Scientist: A glutamate stands out among the largely nonpolar helix residues at this site on our target, a putative peptidase from a viral metagenome. We start with a nanobody, numbered sequentially along its chain.

Target sequence: MGDISDNFWKSERVCKCGRHPVPYDIENLELLGMLEVARSMFGRPIIIRSWVRCPLHNVNEGGKENSAHLTGHAVDITVYRSDTRYVLEEALQKAGFTRFGEGKTFLHADCDKTKPEKVRWTY

Starting nanobody: QVQLVESGGGLVQAGGSLRLSCAASRRPLPAYAIAWFRQAPGKEREFVAKIIWYNGATTYGDSVKGRFTISRDNAEYLVYLQMDSLKPEDTAVYYCAAGLFFLANRRPEGYYYWGQGTQVTVSS

Structure prediction before any mutation:
Amino acid sequence: MGDISDNFWKSERVCKCGRHPVPYDIENLELLGMLEVARSMFGRPIIIRSWVRCPLHNVNEGGKENSAHLTGHAVDITVYRSDTRYVLEEALQKAGFTRFGEGKTFLHADCDKTKPEKVRWTY
Amino acid sequence: QVQLVESGGGLVQAGGSLRLSCAASRRPLPAYAIAWFRQAPGKEREFVAKIIWYNGATTYGDSVKGRFTISRDNAEYLVYLQMDSLKPEDTAVYYCAAGLFFLANRRPEGYYYWGQGTQVTVSS
Repeated sequence: MGDISDNFWKSERVCKCGRHPVPYDIENLELLGMLEVARSMFGRPIIIRSWVRCPLHNVNEGGKENSAHLTGHAVDITVYRSDTRYVLEEALQKAGFTRFGEGKTFLHADCDKTKPEKVRWTY
Repeated sequence: QVQLVESGGGLVQAGGSLRLSCAASRRPLPAYAIAWFRQAPGKEREFVAKIIWYNGATTYGDSVKGRFTISRDNAEYLVYLQMDSLKPEDTAVYYCAAGLFFLANRRPEGYYYWGQGTQVTVSS
């Protein structure tokens, strides 16, 4: 049981630098809701690797200046197995995520309306 | 940003039926619940019914259970409230509202988007 929703905690949303508050505007709550829908469809825990990033942390991770992580509108989810990745991505798509970055050990997901939708890329 | 517009209100005799519609300006996110509330003069808004978009799960207020049915048209972004066996105490302004399903309970505070309302009047 989480403290911001049934399955997610405030500690999962904060920048890993530990110095920046989590944004609480409606758009951030919508991403949380999308994660809860995906969690329900996936049927297994969703392991957050990265969510909100401050500008310094974003640069240190190789992120772009317009990264959706800077506003908390993206998540990186830990995933190791290809079959798990397939099911996870399907759940995230059904939950409303439209942009996917395929990392070796993680999946980036966002729904940034300022960028091309229904896209997938590799790192 | 989602705009919600209610329609279908009007005057009806007790025992009659009405169907209200709520049109969303764009496809609701799967994480939204769409609900109906009603407010009679001098009273607080009362929860009527809700439907969670992604799974279609419904919840009803005790005073309308068995008489009212909430449903949705996923393709047209519409939510309906079928009201049967209407009573004079159902007279109110009916509001469509949207909020995230994990915040959207029986209280209005969990809903971020609201329509302007449609009047339903049930005469005895």

How do they meet?

Colleague: That glutamate is the target's Glu30, which hydrogen-bonds to the binder's Tyr32 in CDR1. CDR2 lies against the target's Val37, Ser40 and Met41, while CDR3 reaches along the helix from Leu29 to Val37. All the structures and binding effects here come from computation, with nothing measured.

Scientist: What does Tyr54Gly do to the binder?

Colleague: It is expected to hurt badly. Tyr54 in CDR2 rests on the target's Val37, Ser40 and Met41 and hydrogen-bonds to Ser40. With glycine, no reliable binding arrangement emerges, probably because nothing is left to cover that greasy patch.

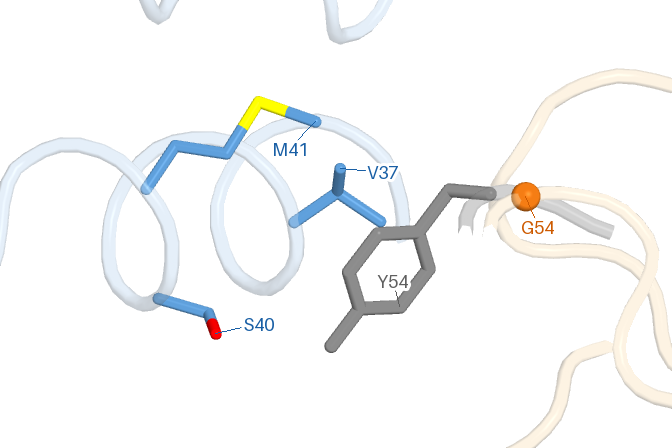
Tyr54Gly beside the target's Val37, Ser40 and Met41, with the old side chain gray, the new residue orange and target residues blue. These views use one predicted model apiece and draw its polar contacts as dashes; a bond that most other predictions lack is treated as absent in the text.

Scientist: And Phe102Tyr+Tyr113Arg, in CDR3?

Colleague: That pair is predicted to diminish binding sharply. Phe102 lies against the target's Leu32 and Gly33, while Tyr113 only grazes Ile26 and Glu30. The variant cannot be placed with confidence. Burying a new hydroxyl at 102 could be costly, but the arginine may also be responsible.

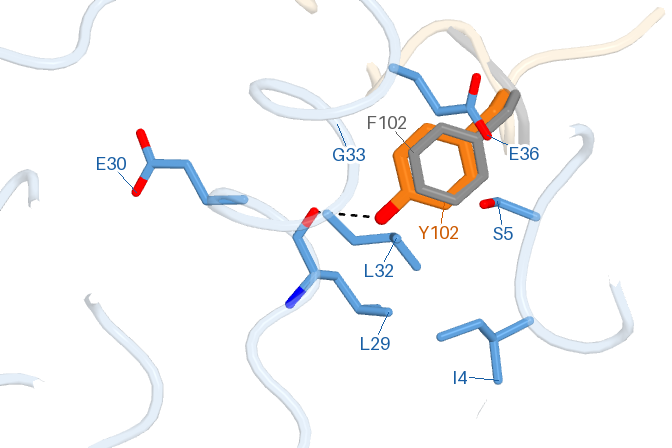
Phe102Tyr with the target's Leu29, Leu32, Gly33 and Glu36.

Scientist: What about Ala31Arg?

Colleague: It is expected to hurt a great deal. Ala31 in CDR1 sits against the target's Gly33, and the model finds no convincing fit for the arginine variant. Glycine lets a partner come very close to the helix, which likely leaves room for a methyl group but not a long, charged chain.

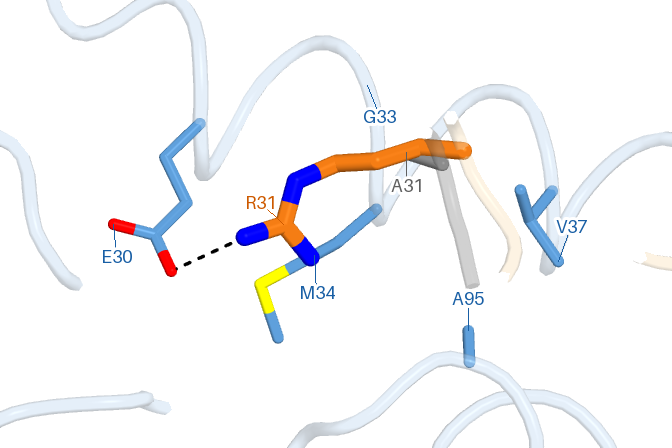
Ala31Arg near the target's Glu30, Gly33, Met34 and Val37.

Scientist: How does Ile52Thr fare?

Colleague: It is predicted to boost binding, and becomes the current lead. Neither residue at this CDR2 position keeps in contact with the target. Elsewhere, the binder's Pro28 gains contact with the target's Met34, the binder's Leu29 leaves Glu30, and Tyr54 loses its hydrogen bond to Ser40. The loops may settle differently, but the contacts give no clear explanation.

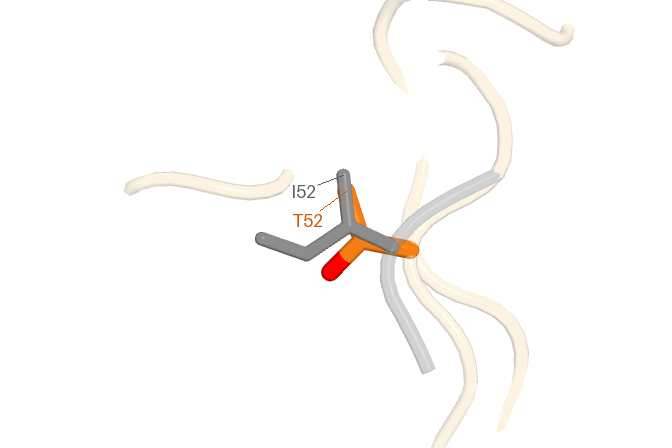
Ile52Thr, with no target residue near enough to draw.

Scientist: With Thr52 in place, what follows from Arg27Asn+Phe102Ser?

Colleague: Predicted binding diminishes steeply. In the current lead, Arg27 in CDR1 leans on the target's Lys113, and Phe102 covers Leu32 and Gly33. The variant has no dependable placement. Trading a broad ring for a small polar group plausibly uncovers the helix, though the two mutations cannot be separated.

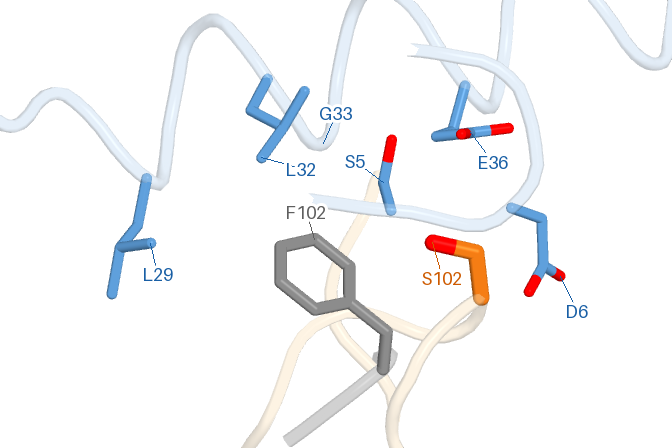
Phe102Ser with the target's Ser5, Leu32, Gly33 and Glu36.

Scientist: And Tyr54Val+Leu100Arg?

Colleague: Together they are expected to hurt severely. Tyr54 covers the target's Val37, Ser40 and Met41, and Leu100 in CDR3 rests on Leu29 and Glu30. No trustworthy complex emerges. Valine may be too short, or arginine too polar for the target's Leu29, despite the opposite charge next door.

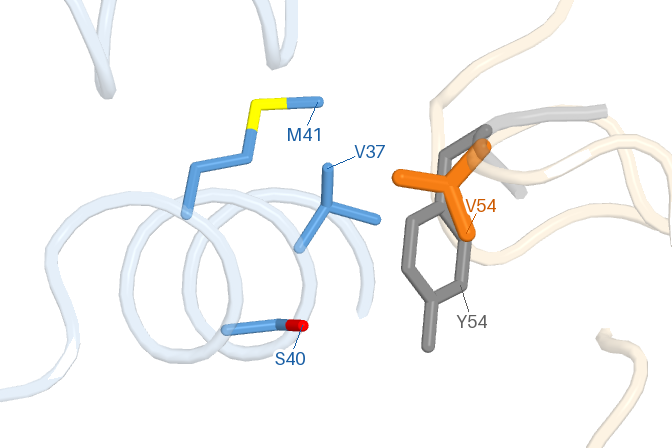
Tyr54Val, laid onto the earlier design's pose, beside the target's Val37, Ser40 and Met41.

Scientist: Where does Pro30Tyr+Phe102Ser come out?

Colleague: This variant is predicted to diminish binding greatly. Pro30 in CDR1 touches the target's Ala95, and Phe102 meets Leu32 and Gly33, but after the change the nanobody's position is uncertain. Tyrosine could crowd the spot that proline fills. Phe102Ser again has a companion, so its own cost is unknown.

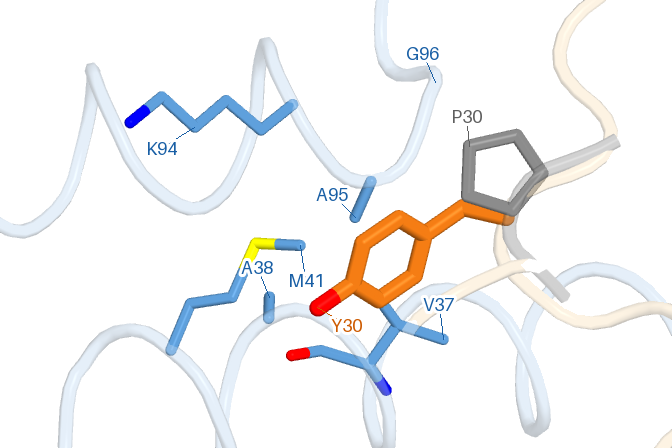
Pro30Tyr, overlaid on the earlier design's pose, near the target's Val37, Met41, Lys94 and Ala95.

Scientist: What does Tyr32Trp do?

Colleague: It is expected to hurt heavily. Tyr32 both lies against the target's Glu30 and hydrogen-bonds to it, whereas the tryptophan variant yields no credible docking. Tryptophan can donate a hydrogen bond too, but from a different place on a bulkier ring, so the geometry probably no longer suits the glutamate.

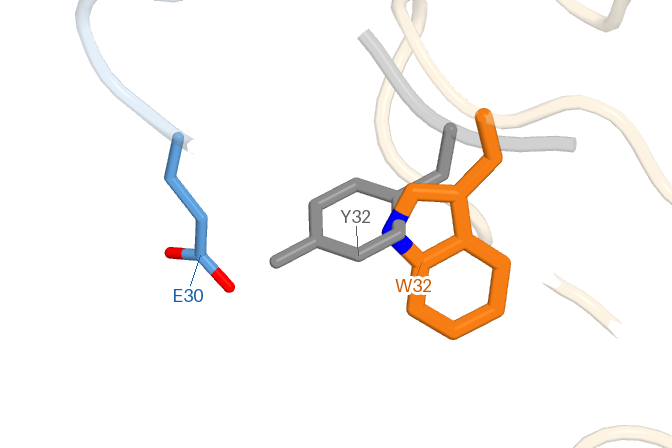
Tyr32Trp beside the target's Glu30.

Scientist: How about Tyr54Phe+Leu100Ile?

Colleague: The pair is expected to help, and both join the current lead. Phe54 keeps the contacts with the target's Val37, Ser40 and Met41, and Ile100 keeps Leu29 and Glu30. Nearby, Phe102 picks up the target's Ser5 and Glu36, and Leu103 reaches its Leu29. The hydroxyl at 54 has already lost its hydrogen bond, so it may be dispensable, and isoleucine's branching may reseat CDR3. Neither mutation can be credited alone.

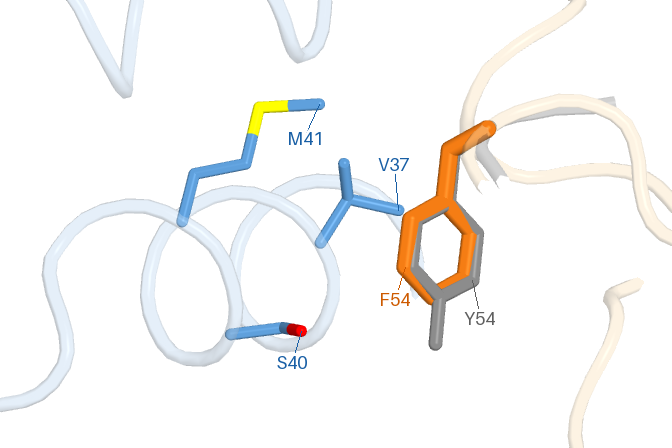
Tyr54Phe with the target's Val37, Ser40 and Met41.

Scientist: What happens with Gly110Ser+Tyr112Pro?

Colleague: Predicted binding gets a boost, so this variant takes over as the current lead. Neither CDR3 position holds a steady target contact just before or after the change, and Phe102 loses touch with the target's Gly33. The contacts don't explain the gain. Both replacements restrict the backbone, which might steady the loop.

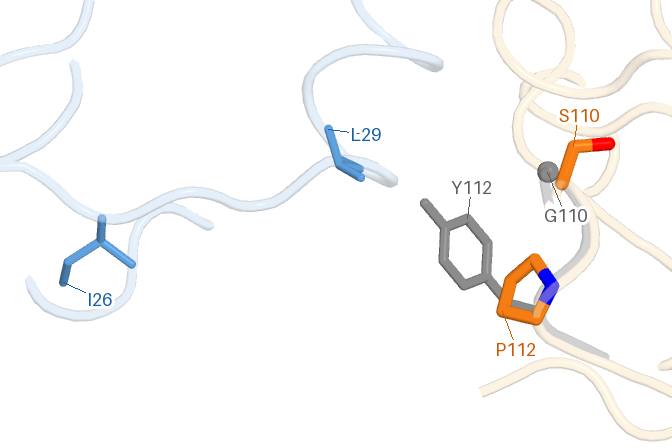
Tyr112Pro and Gly110Ser, with the target's Ile26 and Leu29.

Scientist: And Pro28Gly+Asn105Asp on top of that?

Colleague: That is expected to hurt, so the current lead stays. Pro28 in CDR1 nestles against the target's Glu30 and Met34, while glycine only brushes Glu30. Position 105 in CDR3 makes no lasting contact either way. Arg27 gains a hydrogen bond to the backbone of the target's Cys111, Phe54 regains Ser40 and Phe102 regains Gly33. Losing proline's ring may outweigh these, though the aspartate could contribute.

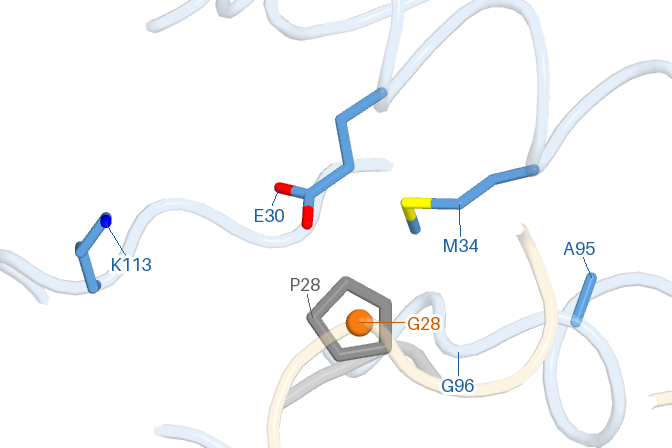
Pro28Gly near the target's Glu30, Met34 and Ala95.

Scientist: What about Pro28Leu?

Colleague: It is predicted to diminish binding by a wide margin. Leucine holds neither of proline's contacts with the target's Glu30 and Met34, although Phe54 picks up Ser40. Being hydrophobic is apparently not enough here, and leucine may simply be too large.

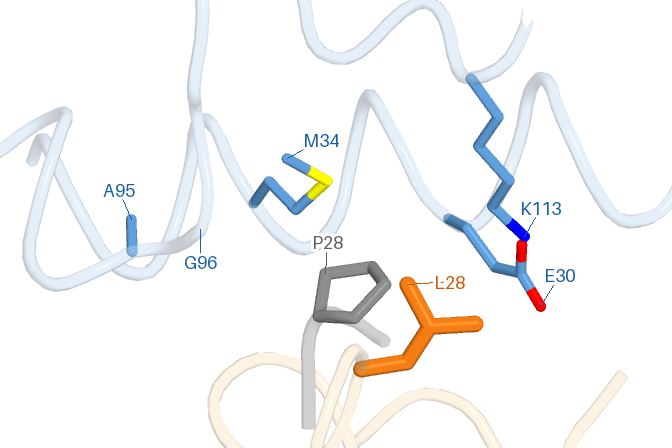
Pro28Leu near the target's Glu30, Met34 and Ala95.

Scientist: How does Pro30Lys+Leu103Phe compare?

Colleague: The combination is expected to hurt badly. Lys30 trades proline's contact with the target's Ala95 for a hydrogen bond to the backbone of Lys94, while Phe103 stays on the target's Leu29. Phe54 gains Ser40 and Phe102 gains Gly33, but Pro28 comes off Glu30 and Met34, and Phe54 leaves Met41. The new bond seems a poor exchange for that packing, whichever mutation causes the shift.

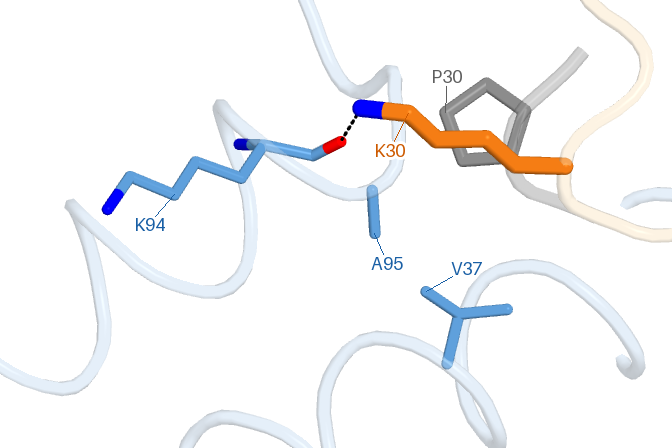
Pro30Lys with the target's Val37, Lys94 and Ala95.

Scientist: And Pro28Ala?

Colleague: It is predicted to diminish binding, though less than leucine does. Alanine keeps the target's Glu30 and Met34, and Phe54 and Phe102 add Ser40 and Gly33, so the contacts alone don't account for the drop. Taken with glycine and leucine, this suggests the position benefits from both proline's compactness and its rigidity.

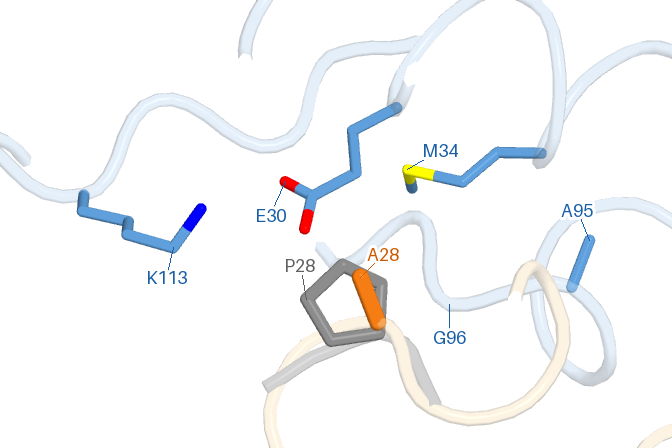
Pro28Ala near the target's Glu30, Met34 and Ala95.

Scientist: What comes of Arg27Lys+Pro30Leu?

Colleague: Binding is predicted to diminish drastically. Arg27 only skims the target's Glu30 and Lys113, whereas Lys27 forms a salt bridge with Glu30, and Leu30 keeps proline's contact with Ala95. Phe54 again gains Ser40 and Phe102 gains Gly33, while Pro28 loses Glu30 and Met34, and Phe54 loses Met41. The same losses accompany lysine at 30, which suggests that Pro30 holds CDR1 in shape, although it is never changed alone.

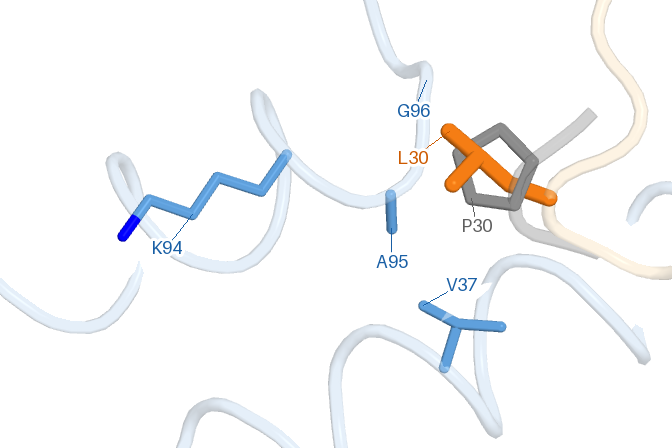
Pro30Leu with the target's Val37, Lys94 and Ala95.

Scientist: What does Ile100Thr do?

Colleague: It is expected to hurt a lot. Ile100 presses against the target's Leu29 and Glu30, and with threonine no reliable complex appears. Threonine branches the same way but is smaller and polar, so nonpolar bulk is probably what counts.

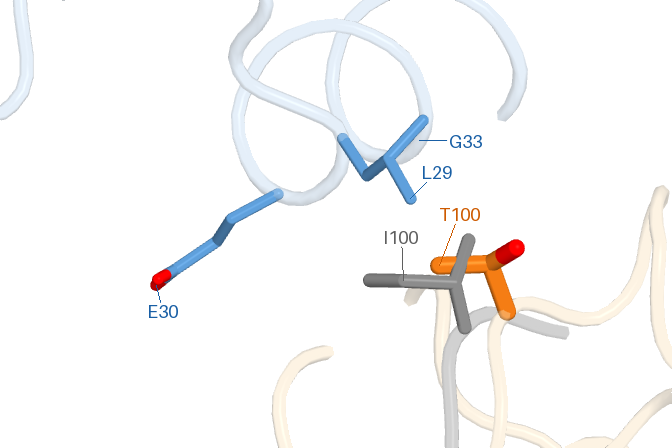
Ile100Thr beside the target's Leu29, Glu30 and Gly33.

Scientist: And Ile100Asp?

Colleague: That too is predicted to diminish binding sharply. Isoleucine's contacts with the target's Leu29 and Glu30 give way to an uncertain placement. Aspartate offers little to a leucine and would likely repel the glutamate.

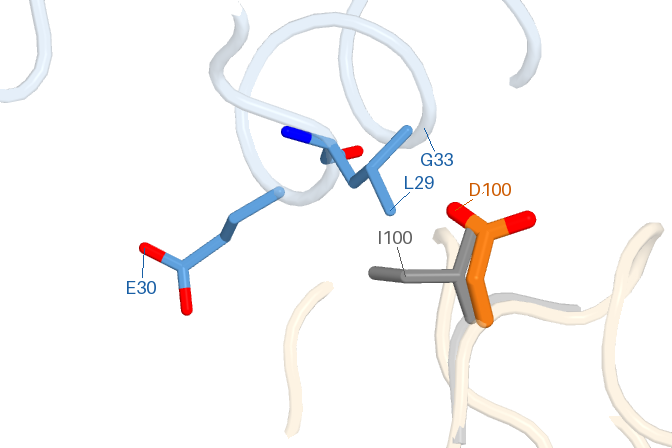
Ile100Asp, superimposed on the earlier design's pose, beside the target's Leu29, Glu30 and Gly33.

Scientist: Which design comes out best overall?

Colleague: The one carrying Ile52Thr+Tyr54Phe+Leu100Ile+Gly110Ser+Tyr112Pro. It is predicted to bind far better than the starting nanobody, with a confidently modelled interface.

Final sequence: QVQLVESGGGLVQAGGSLRLSCAASRRPLPAYAIAWFRQAPGKEREFVAKITWFNGATTYGDSVKGRFTISRDNAEYLVYLQMDSLKPEDTAVYYCAAGIFFLANRRPESYPYWGQGTQVTVSS

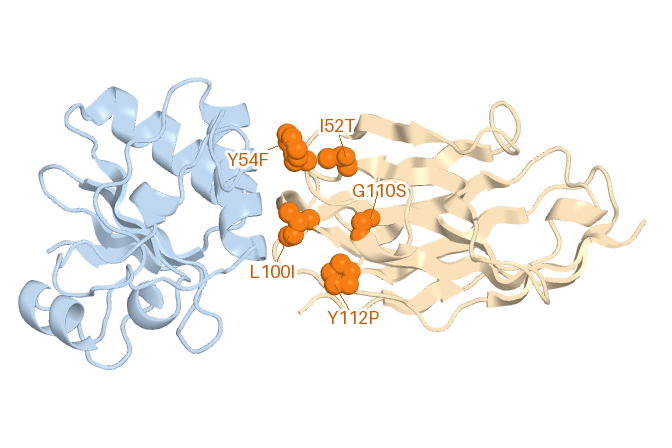
The whole final complex, with the target pale blue, the binder pale orange and side chains that differ from the start as orange spheres.

Scientist: So what does this target want from a binder?

Colleague: The predictions favor close, mostly nonpolar packing around a hydrogen bond from the binder's Tyr32 to the target's Glu30. In CDR1, they favor compact residues: Pro28 against Glu30 and Met34, Pro30 against Ala95, and Ala31 against Gly33 and Met34. In CDR2, position 54 suits an aromatic ring over Val37 and Met41, with no need for a hydroxyl.

In CDR3, they favor an aliphatic side chain such as isoleucine at 100, on the target's Leu29 and Glu30. Phe101 covers Gly33, Glu36 and Val37, Phe102 meets Ser5, Leu32 and Glu36, and Leu103 adds to the cover on Leu29. Thr52 and the pair Ser110 and Pro112 appear to help indirectly.

They argue against replacing Pro28, enlarging 31 or 32, stripping the ring from 54, or putting a polar or charged group at 100. Changes at 30 and 102 also fare poorly, though only in pairs. A new hydrogen bond or salt bridge is not expected to help when it comes at the cost of the surrounding packing.